Interviewer: What is the target?

Designer: A BspA family leucine-rich repeat surface protein from Campylobacter, possibly just one domain. The site is a patch of loops mixing charged and aromatic side chains.

Interviewer: The target sequence is: MYSMFQGCHDFNQPLGDWDVRKVETMAGMFWGCESFNQNISKWNVGRVENMNSMFSRCYDFNQPLGDWDVRKVENMNSMFSSCKSFNQSLAKWDVKSVKSMRFMFHKCYVFNQDISKWDVRKDQYTENTFLDCPIDNSNKPKALQELSI

The starting nanobody is: QVQLQESGGGLEQAGDSLRLSCAASGLILDFRLTGWFRQAPGKEREFVAYIKVSSGRTYYTNSVKGRFTISRDNAKNTVYLQMNSLKPEDTAVYYCAREKASDNMNDPYDAEYWGQGTQVTVSS

Predicted structure:
């Protein structure tokens, strides 16, 4: 489902009942879908390996994703970049397979959920994960917190 | 070369209202969002409000919802921020911004255009 709805500014059709169990990539699927805000919380994403830019520029998107099994996802670069409305809990996500989350929450201007328990390692690429994001330092993964003395 | 010019800042009392204006000039670009940010002394610049160019849908940071209203006049190429029920916490330099989305999915940087800022000071 690579880039399936890319650039469809007005796309906002229901697709919560889609069977995505066999999908291995969702990279760019909703990239630039500025009006997209459909509930996809019941999607079985357990085989997805790539979510690069999946919701990038989904300005209206704010649906629960906390129950997604993301254990096989390797790429979350820019996944929520410019999600201006997104503020849903991702606390239960297991990001151990993620190799890169660069710019993941870039310009998420209202995002402030507790992801401090995410196990983020030195071998992961994390540049600018929270650039222009108002997330409290204590809510960031410990490895990405700014030191305070 | 887009130029953004803010106006309407000033000194107000808590509870007062103020209207900021942002006039744009220069090349016509395919902007997706236009709006306002603010920066208080010693703090990072923060989002205040955006308006989507295509539909007029508005987005607000939580602390200003119900008090501030963003609007636009396309004929004048101008965006407004109506700030009601001002609080001392609203004291900041207010910046107009426009965002042209990158056409490359792998480029996380949008083209951003910023005004020089206008000071808003709210006394208690």
């Amino acid at each position: 489902m690579y880039s399936m709805f890319q650039g469809c500014h007005d796309f906002n059709q229901p697709l919560g009942d889609w069977d995505v169990r066999k999908v291995e990539t969702m990279a760019g699927m909703f990239w630039g879908c500025e009006s997209f805000n459909q509930n996809i919380s019941k999607w079985n994403v357990g085989r997805v390996e790539n979510m690069n830019s999946m919701f990038s520029r989904c300005y209206d998107f704010n649906q629960p994703l906390g129950d997604w099994d993301v254990r096989k996802v390797e790429n979350m670069n820019s996944m929520f970049s410019s999600c201006k409305s997104f503020n849903q809990s991702l606390a239960k996500w297991d990001v151990k397979s993620v190799k890169s989350m660069r710019f993941m929450f870039h310009k998420c201007y209202v995002f402030n959920q507790d992801i401090s328990k995410w196990d983020v390692r030195k071998d992961q690429y994390t540049e600018n994960t929270f650039l222009d994001c108002p997330i409290d330092n204590s809510n960031k993964p410990k490895a990405l917190q700014e030191l305070s003395i | 070369q887009v130029q953004l010019q803010e106006s309407g800042g000033g000194l107000e009392q808590a509870g007062d209202s103020l209207r900021l204006s942002c006039a744009a000039s220069g090349l016509i670009l395919d902007f997706r969002l236009t709006g306002w940010f603010r920066q208080a002394p010693g703090k990072e610049r923060e989002f205040v409000a955006y308006i989507k160019v295509s539909s007029g849908r508005t987005y607000y940071t939580n602390s200003v919802k119900g008090r501030f209203t963003i609007s636009r006049d396309n004929a004048k190429n101008t965006v407004y921020l109506q700030m009601n029920s001002l609080k001392p916490e609203d004291t900041a330099v207010y910046y107009c911004a426009r965002e042209k989305a990158s056409d490359n999915m792998n480029d996380p940087y949008d083209a951003e255009y910023w005004g020089q800022g206008t000071q808003v000071t709210v006394s208690s």

How should we read the results?

Designer: All structures and binding effects are computed, not measured. Numbering is sequential along each chain, and each candidate edits the best design so far.

Interviewer: Binder Tyr59, in CDR2, touches target Tyr59 and Asp60; binder Ala101, in CDR3, touches target Arg57. Will Tyr59 to Ile with Ala101 to Pro strengthen engagement?

Designer: Yes, the prediction improves, and both carry forward. Ile59 meets target Lys84, while Pro101 stays against target Arg57. Proline may steady CDR3, which gains backbone hydrogen bonds to that arginine, but neither edit is isolated.

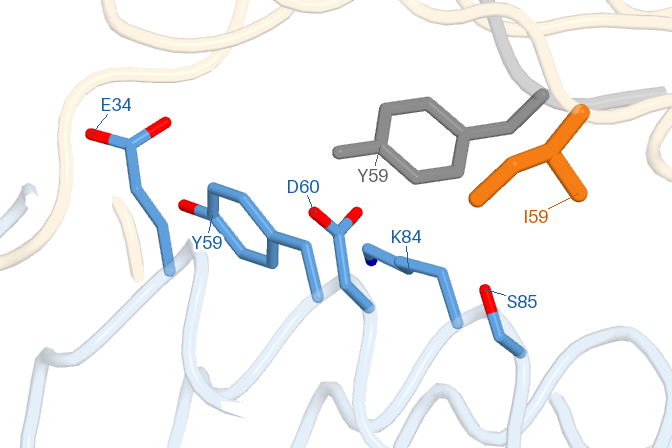
Tyr59 to Ile near target Tyr59, Asp60 and Lys84, with the old side chain gray, the new orange and target residues blue. Here and below, any dashes link polar atoms that lie close in one sampled model; the description keeps to bonds found in a majority of the models.

Interviewer: Binder Arg32, in CDR1, contacts target His9, Glu34 and Tyr59; binder Asp110 pairs with target Arg57 and Lys107. What's the outcome of Arg32 to Tyr with Asp110 to Ser?

Designer: A predicted reduction. Tyr32 finds no stable partner and Ser110 only grazes target Lys107. Losing salt bridges at both positions probably hurts.

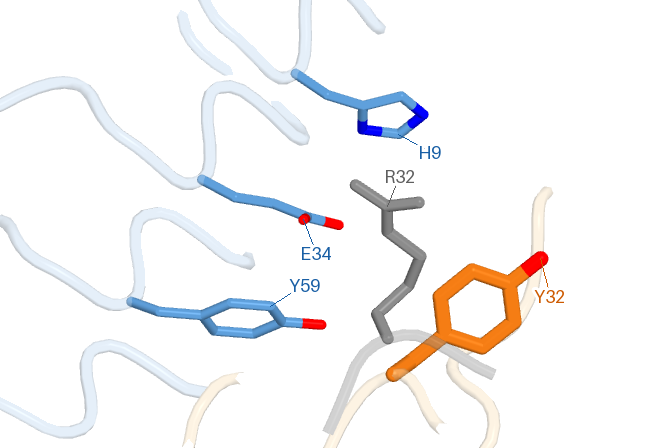
Arg32 to Tyr near target His9, Glu34 and Tyr59.

Interviewer: Binder Pro101 and Tyr109 both contact target Arg57, the tyrosine also touching target Phe103. Do Pro101 to Ala and Tyr109 to Gln change the hold?

Designer: Yes, it is predicted to be far weaker. The binder can't be placed reliably, so lost aromatic packing or a looser loop are only guesses.

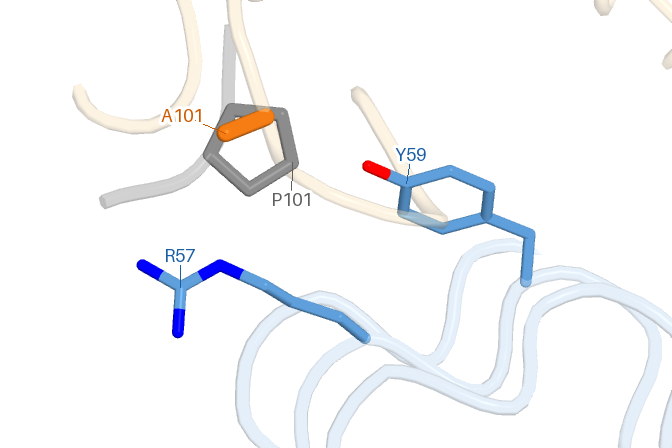
Pro101 to Ala, overlaid on the earlier pose, near target Arg57 and Tyr59.

Interviewer: Binder Ser102 grazes target Trp31 and Arg57; binder Met105 lies against target Tyr2, Trp31 and Ser53. After Ser102 to His and Met105 to Ser, how well does it bind?

Designer: Less well, by prediction. His102's backbone bonds to target Arg57, but Ser105 reaches only target Trp31, probably too short to replace methionine.

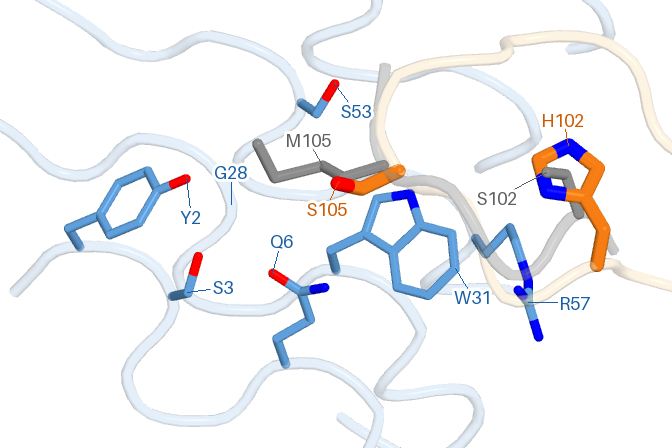
Met105 to Ser and Ser102 to His near target Tyr2, Trp31, Ser53 and Arg57.

Interviewer: Binder Arg57 engages target Asp60 and Ser85; binder Glu99 pairs with target Lys84 and Lys107. Would Arg57 to Lys with Glu99 to Pro hold more firmly?

Designer: No, less firmly in the model. Lys57 bonds only to target Asp60's backbone, and proline can't pair with lysines. The lost salt bridges are plausible causes.

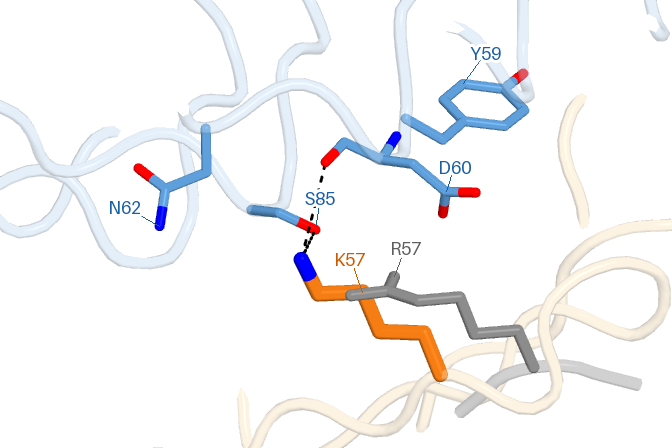
Arg57 to Lys near target Asp60 and Ser85.

Interviewer: Binder Lys52 and Arg57 both form salt bridges with target Asp60, the lysine also touching target Glu34, Ser35 and Tyr59. Will Lys52 to His with Arg57 to His strengthen engagement?

Designer: Yes, it is predicted to, and both are kept. His52 hydrogen-bonds to target Glu34 and Asp60, His57 contacts target Asp60 and Ser85, and binder Ser55 gains a bond to that aspartate. Compact polar rings may fit here better than long, charged chains.

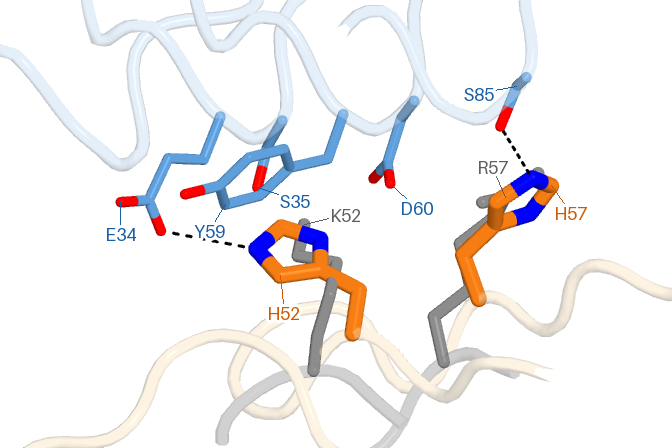
Lys52 to His and Arg57 to His near target Glu34, Ser35, Asp60 and Ser85.

Interviewer: Binder Ile59 now touches target Val110; binder Pro108 contacts target Phe103 and His106. What comes of Ile59 to Asp with Pro108 to Ile?

Designer: A large predicted reduction, with no trustworthy placement. A charge beside valine or a reshaped CDR3 could be responsible.

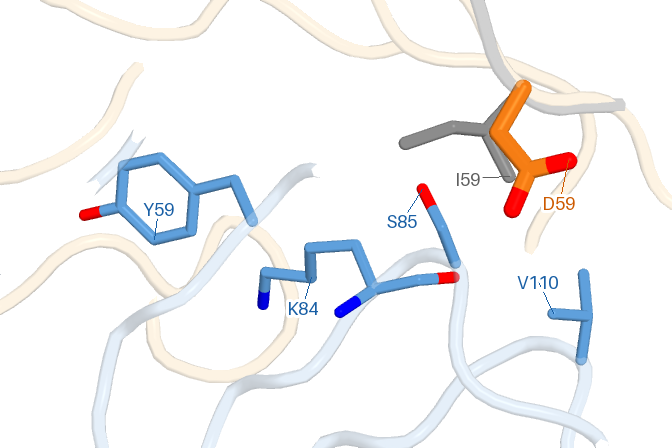
Ile59 to Asp, overlaid on the earlier pose, near target Lys84 and Val110.

Interviewer: Binder Ile59 rests on target Val110, and binder Met105 on target Trp31 and Ser53. Do Ile59 to Tyr and Met105 to Tyr change the hold?

Designer: Yes, the modelled hold drops sharply. Tyr59 bonds to target Asp60, and Tyr105 to target Gly28 and Asn52, while binder His57 loses target Ser85. The contacts don't explain so large a drop.

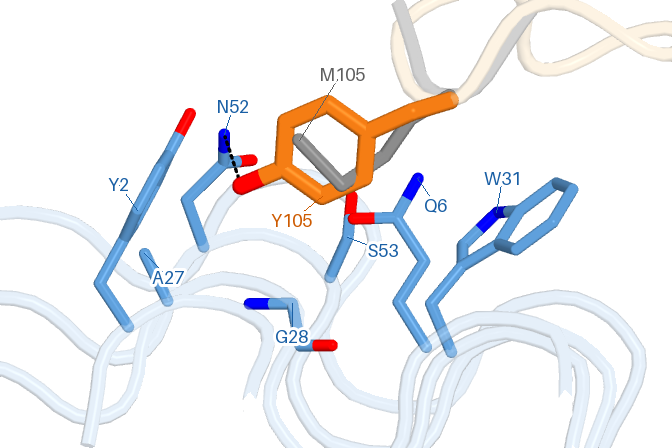
Met105 to Tyr near target Gly28, Trp31, Asn52 and Ser53.

Interviewer: Binder Ser54 skims target Asp10, Glu34 and Ser35; binder Ser102 skims target Trp31 and Arg57. How does it bind after Ser54 to Asp and Ser102 to Met?

Designer: Probably less well, the prediction says. Met102's backbone bonds to target Arg57, but Asp54 sits near target Asp10 and Glu34, where like charges may repel.

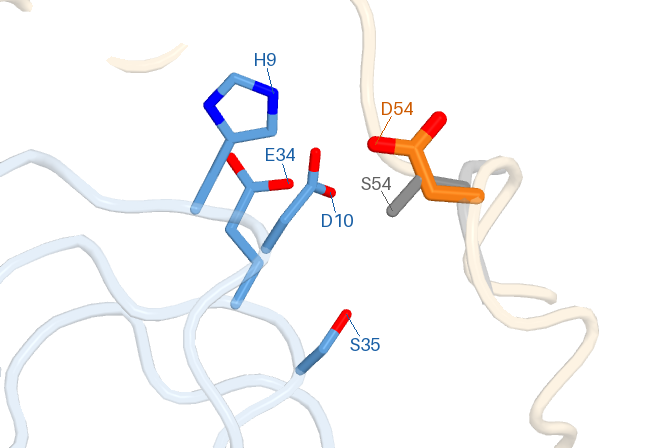
Ser54 to Asp near target Asp10 and Glu34.

Interviewer: Binder His57 contacts target Asp60 and Ser85; binder Asp107 brushes target Arg57. Would His57 to Met with Asp107 to Leu hold more firmly?

Designer: No, a weaker hold is expected. Met57 stays against target Asp60 but loses the hydrogen bond to target Ser85, which may matter. Leu107 has no lasting contact.

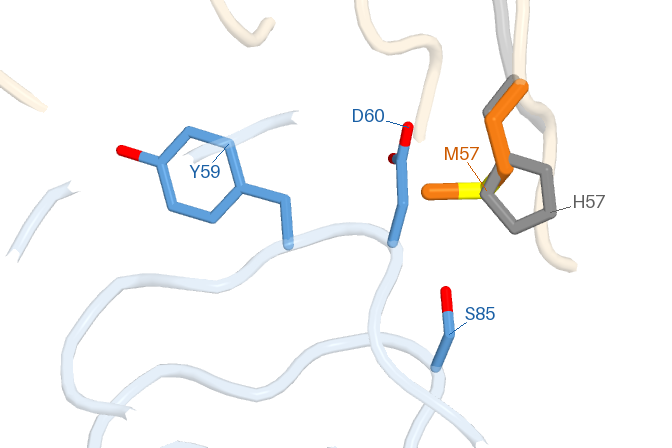
His57 to Met near target Asp60 and Ser85.

Interviewer: Binder Ile59 touches target Val110, and binder Pro101 target Arg57. Will reverting both, Ile59 to Tyr and Pro101 to Ala, strengthen engagement?

Designer: No, predicted binding weakens. Tyr59 contacts target Tyr59, Asp60 and Lys84, and Ala101 keeps target Arg57. The contacts give no clear reason, but the isoleucine and proline pair is favored again.

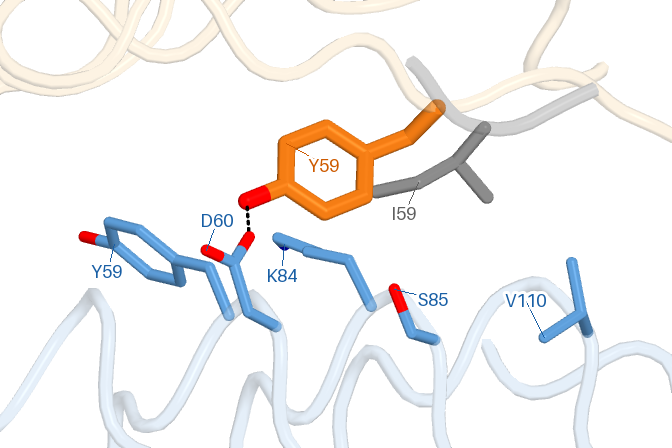
Ile59 to Tyr near target Tyr59, Asp60, Lys84 and Val110.

Interviewer: Binder Thr34 has no regular target contact; binder Glu112 pairs with target Lys107. What's the outcome of Thr34 to Met with Glu112 to Val?

Designer: A predicted improvement, and both carry forward. Met34 has no steady contact either, and Val112 only brushes target Lys107. However, binder Asp110 gains hydrogen bonds to target Tyr59 and Lys107, and binder Tyr109 meets target His106. CDR3 may simply settle better.

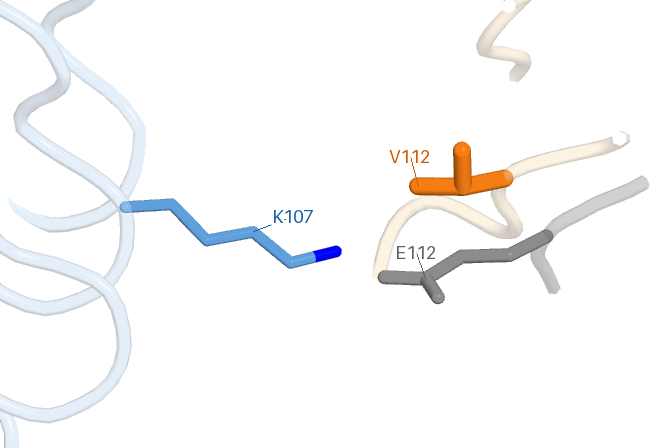
Glu112 to Val near target Lys107.

Interviewer: Binder Leu33 lies against target Tyr59 and Lys84; binder Ser54 skims target Asp10, Glu34 and Ser35. Do Leu33 to Ile and Ser54 to Tyr change the hold?

Designer: Yes, it slips in the model. Ile33 keeps both partners and Tyr54 reaches target His9 and Glu34. Binder Tyr50 and Ile59 each lose a packing contact, perhaps reflecting a shifted fit.

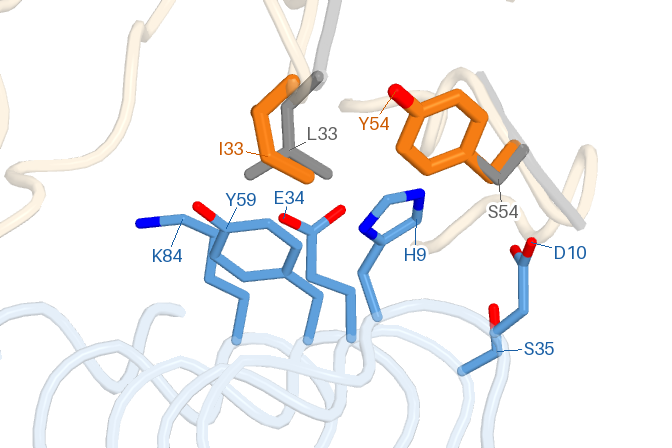
Ser54 to Tyr and Leu33 to Ile near target His9, Glu34, Tyr59 and Lys84.

Interviewer: Binder Tyr50 rests on target Tyr109; binder Asp107 grazes target Trp31 and Arg57. How does it bind after Tyr50 to Leu and Asp107 to Ala?

Designer: About as well, by prediction, so neither is kept. Leu50 touches target Lys84 and Tyr109, suggesting nonpolar bulk suffices there. Ala107 has no steady partner.

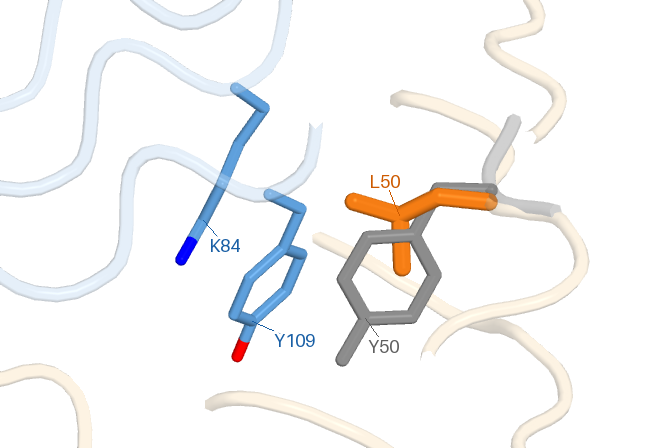
Tyr50 to Leu near target Lys84 and Tyr109.

Interviewer: Binder His57 contacts target Asp60 and Ser85; binder Ile59 now touches target Lys84. Would His57 to Ser with Ile59 to Ala hold more firmly?

Designer: No, far less firmly in the prediction. Ser57 bonds to target Asp60, but Ala59 hardly reaches anything. Shrinking both probably leaves this patch underfilled.

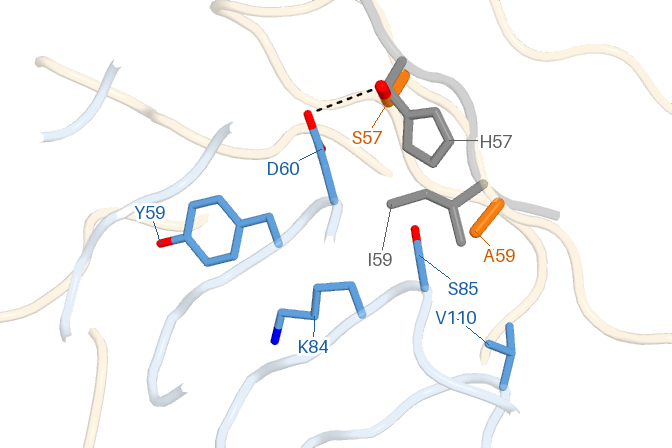
Ile59 to Ala and His57 to Ser near target Asp60, Lys84 and Ser85.

Interviewer: Binder His52 bonds to target Glu34 and Asp60, and binder Ser55 to the same aspartate. Will His52 to Arg with Ser55 to His strengthen engagement?

Designer: No, the computed binding weakens, although Arg52 forms salt bridges with both acids and His55 keeps the hydrogen bond. As with lysine, fit may matter more than charge.

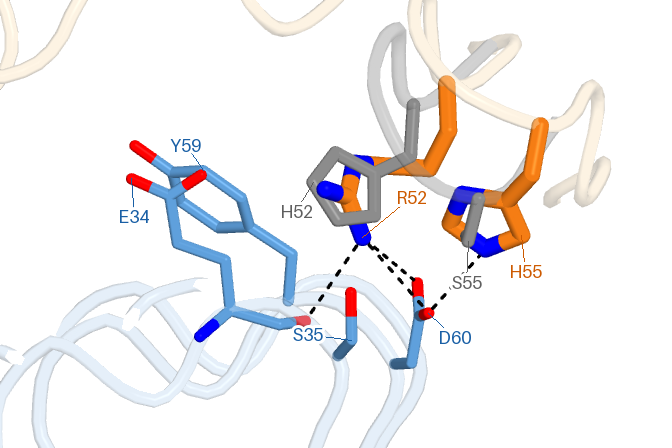
His52 to Arg and Ser55 to His near target Glu34 and Asp60.

Interviewer: Binder Asp107 grazes target Trp31 and Arg57; binder Asp110 engages target Arg57, Tyr59 and Lys107. What comes of Asp107 to Phe with Asp110 to Phe?

Designer: A predicted reduction. Phe107 finds no stable contact. Phe110 lies against target Arg57, Ser82, His106 and Lys107, but packing probably can't replace the salt bridge and hydrogen bonds.

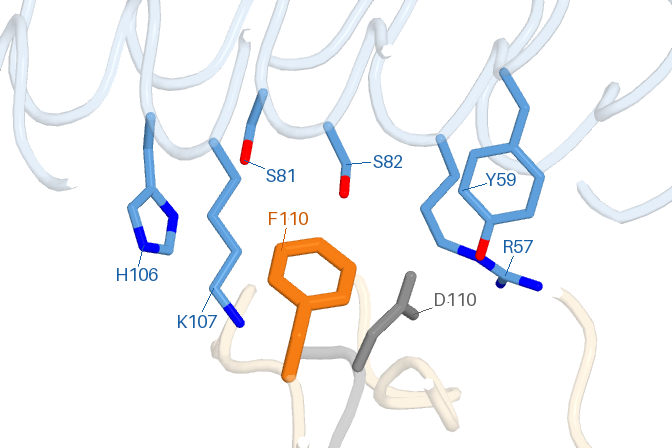
Asp110 to Phe near target Arg57, Ser82, His106 and Lys107.

Interviewer: Binder Leu33 touches target Tyr59 and Lys84; binder Ser54 borders target Asp10, Glu34 and Ser35. Do Leu33 to Tyr and Ser54 to Asp change the hold?

Designer: Yes, a large loss is predicted. Tyr33 adds a bond to target Asp60, Asp54 has no steady partner, and binder His52 loses packing against target Glu34 and Ser35. Added bulk or charge may disturb that cluster.

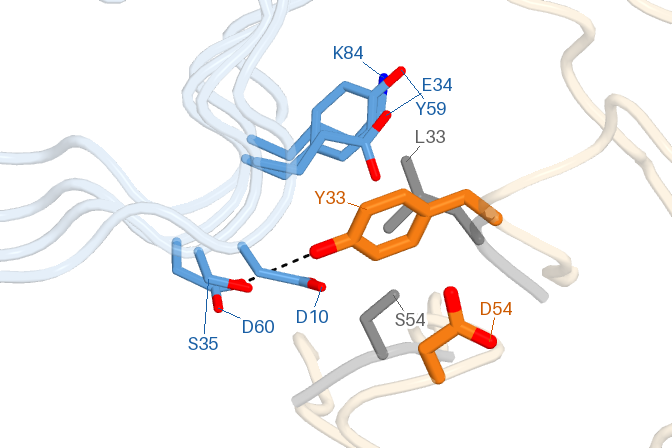
Leu33 to Tyr and Ser54 to Asp near target Glu34, Tyr59, Asp60 and Lys84.

Interviewer: Which design is best overall?

Designer: The one carrying Thr34 to Met, Lys52 to His, Arg57 to His, Tyr59 to Ile, Ala101 to Pro and Glu112 to Val. It is predicted to bind far better than the start, with a confidently modelled interface.

Its sequence is: QVQLQESGGGLEQAGDSLRLSCAASGLILDFRLMGWFRQAPGKEREFVAYIHVSSGHTIYTNSVKGRFTISRDNAKNTVYLQMNSLKPEDTAVYYCAREKPSDNMNDPYDAVYWGQGTQVTVSS

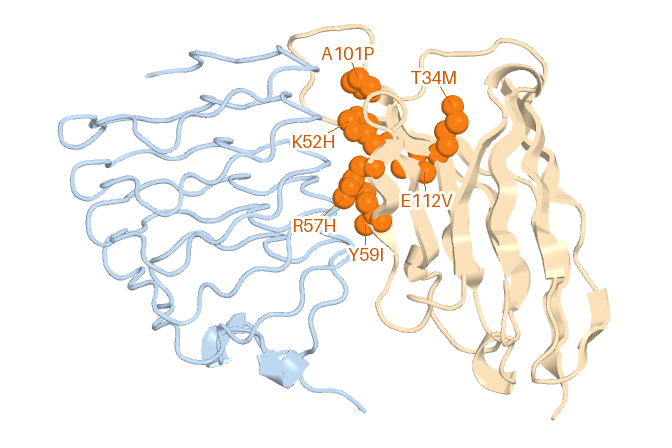
The final complex, target pale blue and binder pale orange, with side chains changed from the start as orange spheres.

Interviewer: What does this target want from a binder?

Designer: Edits came in pairs, so individual preferences are inferences. Around target Glu34, Asp60 and Ser85, the predictions favor hydrogen-bonding side chains: binder His52, Ser55 and His57. They favor opposite charges nearby, with binder Arg32 facing target Glu34, binder Glu99 facing target Lys84, and binder Asp110 facing target Arg57.

For packing, they favor binder Leu33 and Ile59 against target Lys84, and binder Phe37, Phe47 and Tyr50 against target Tyr109, with leucine tolerated at binder position 50. In CDR3, they favor keeping Pro101, Met105, Pro108 and Tyr109.

They disfavor acid or bulk at binder position 54, shrinking binder positions 57 and 59 together, and assuming that extra contacts or salt bridges mean a better fit.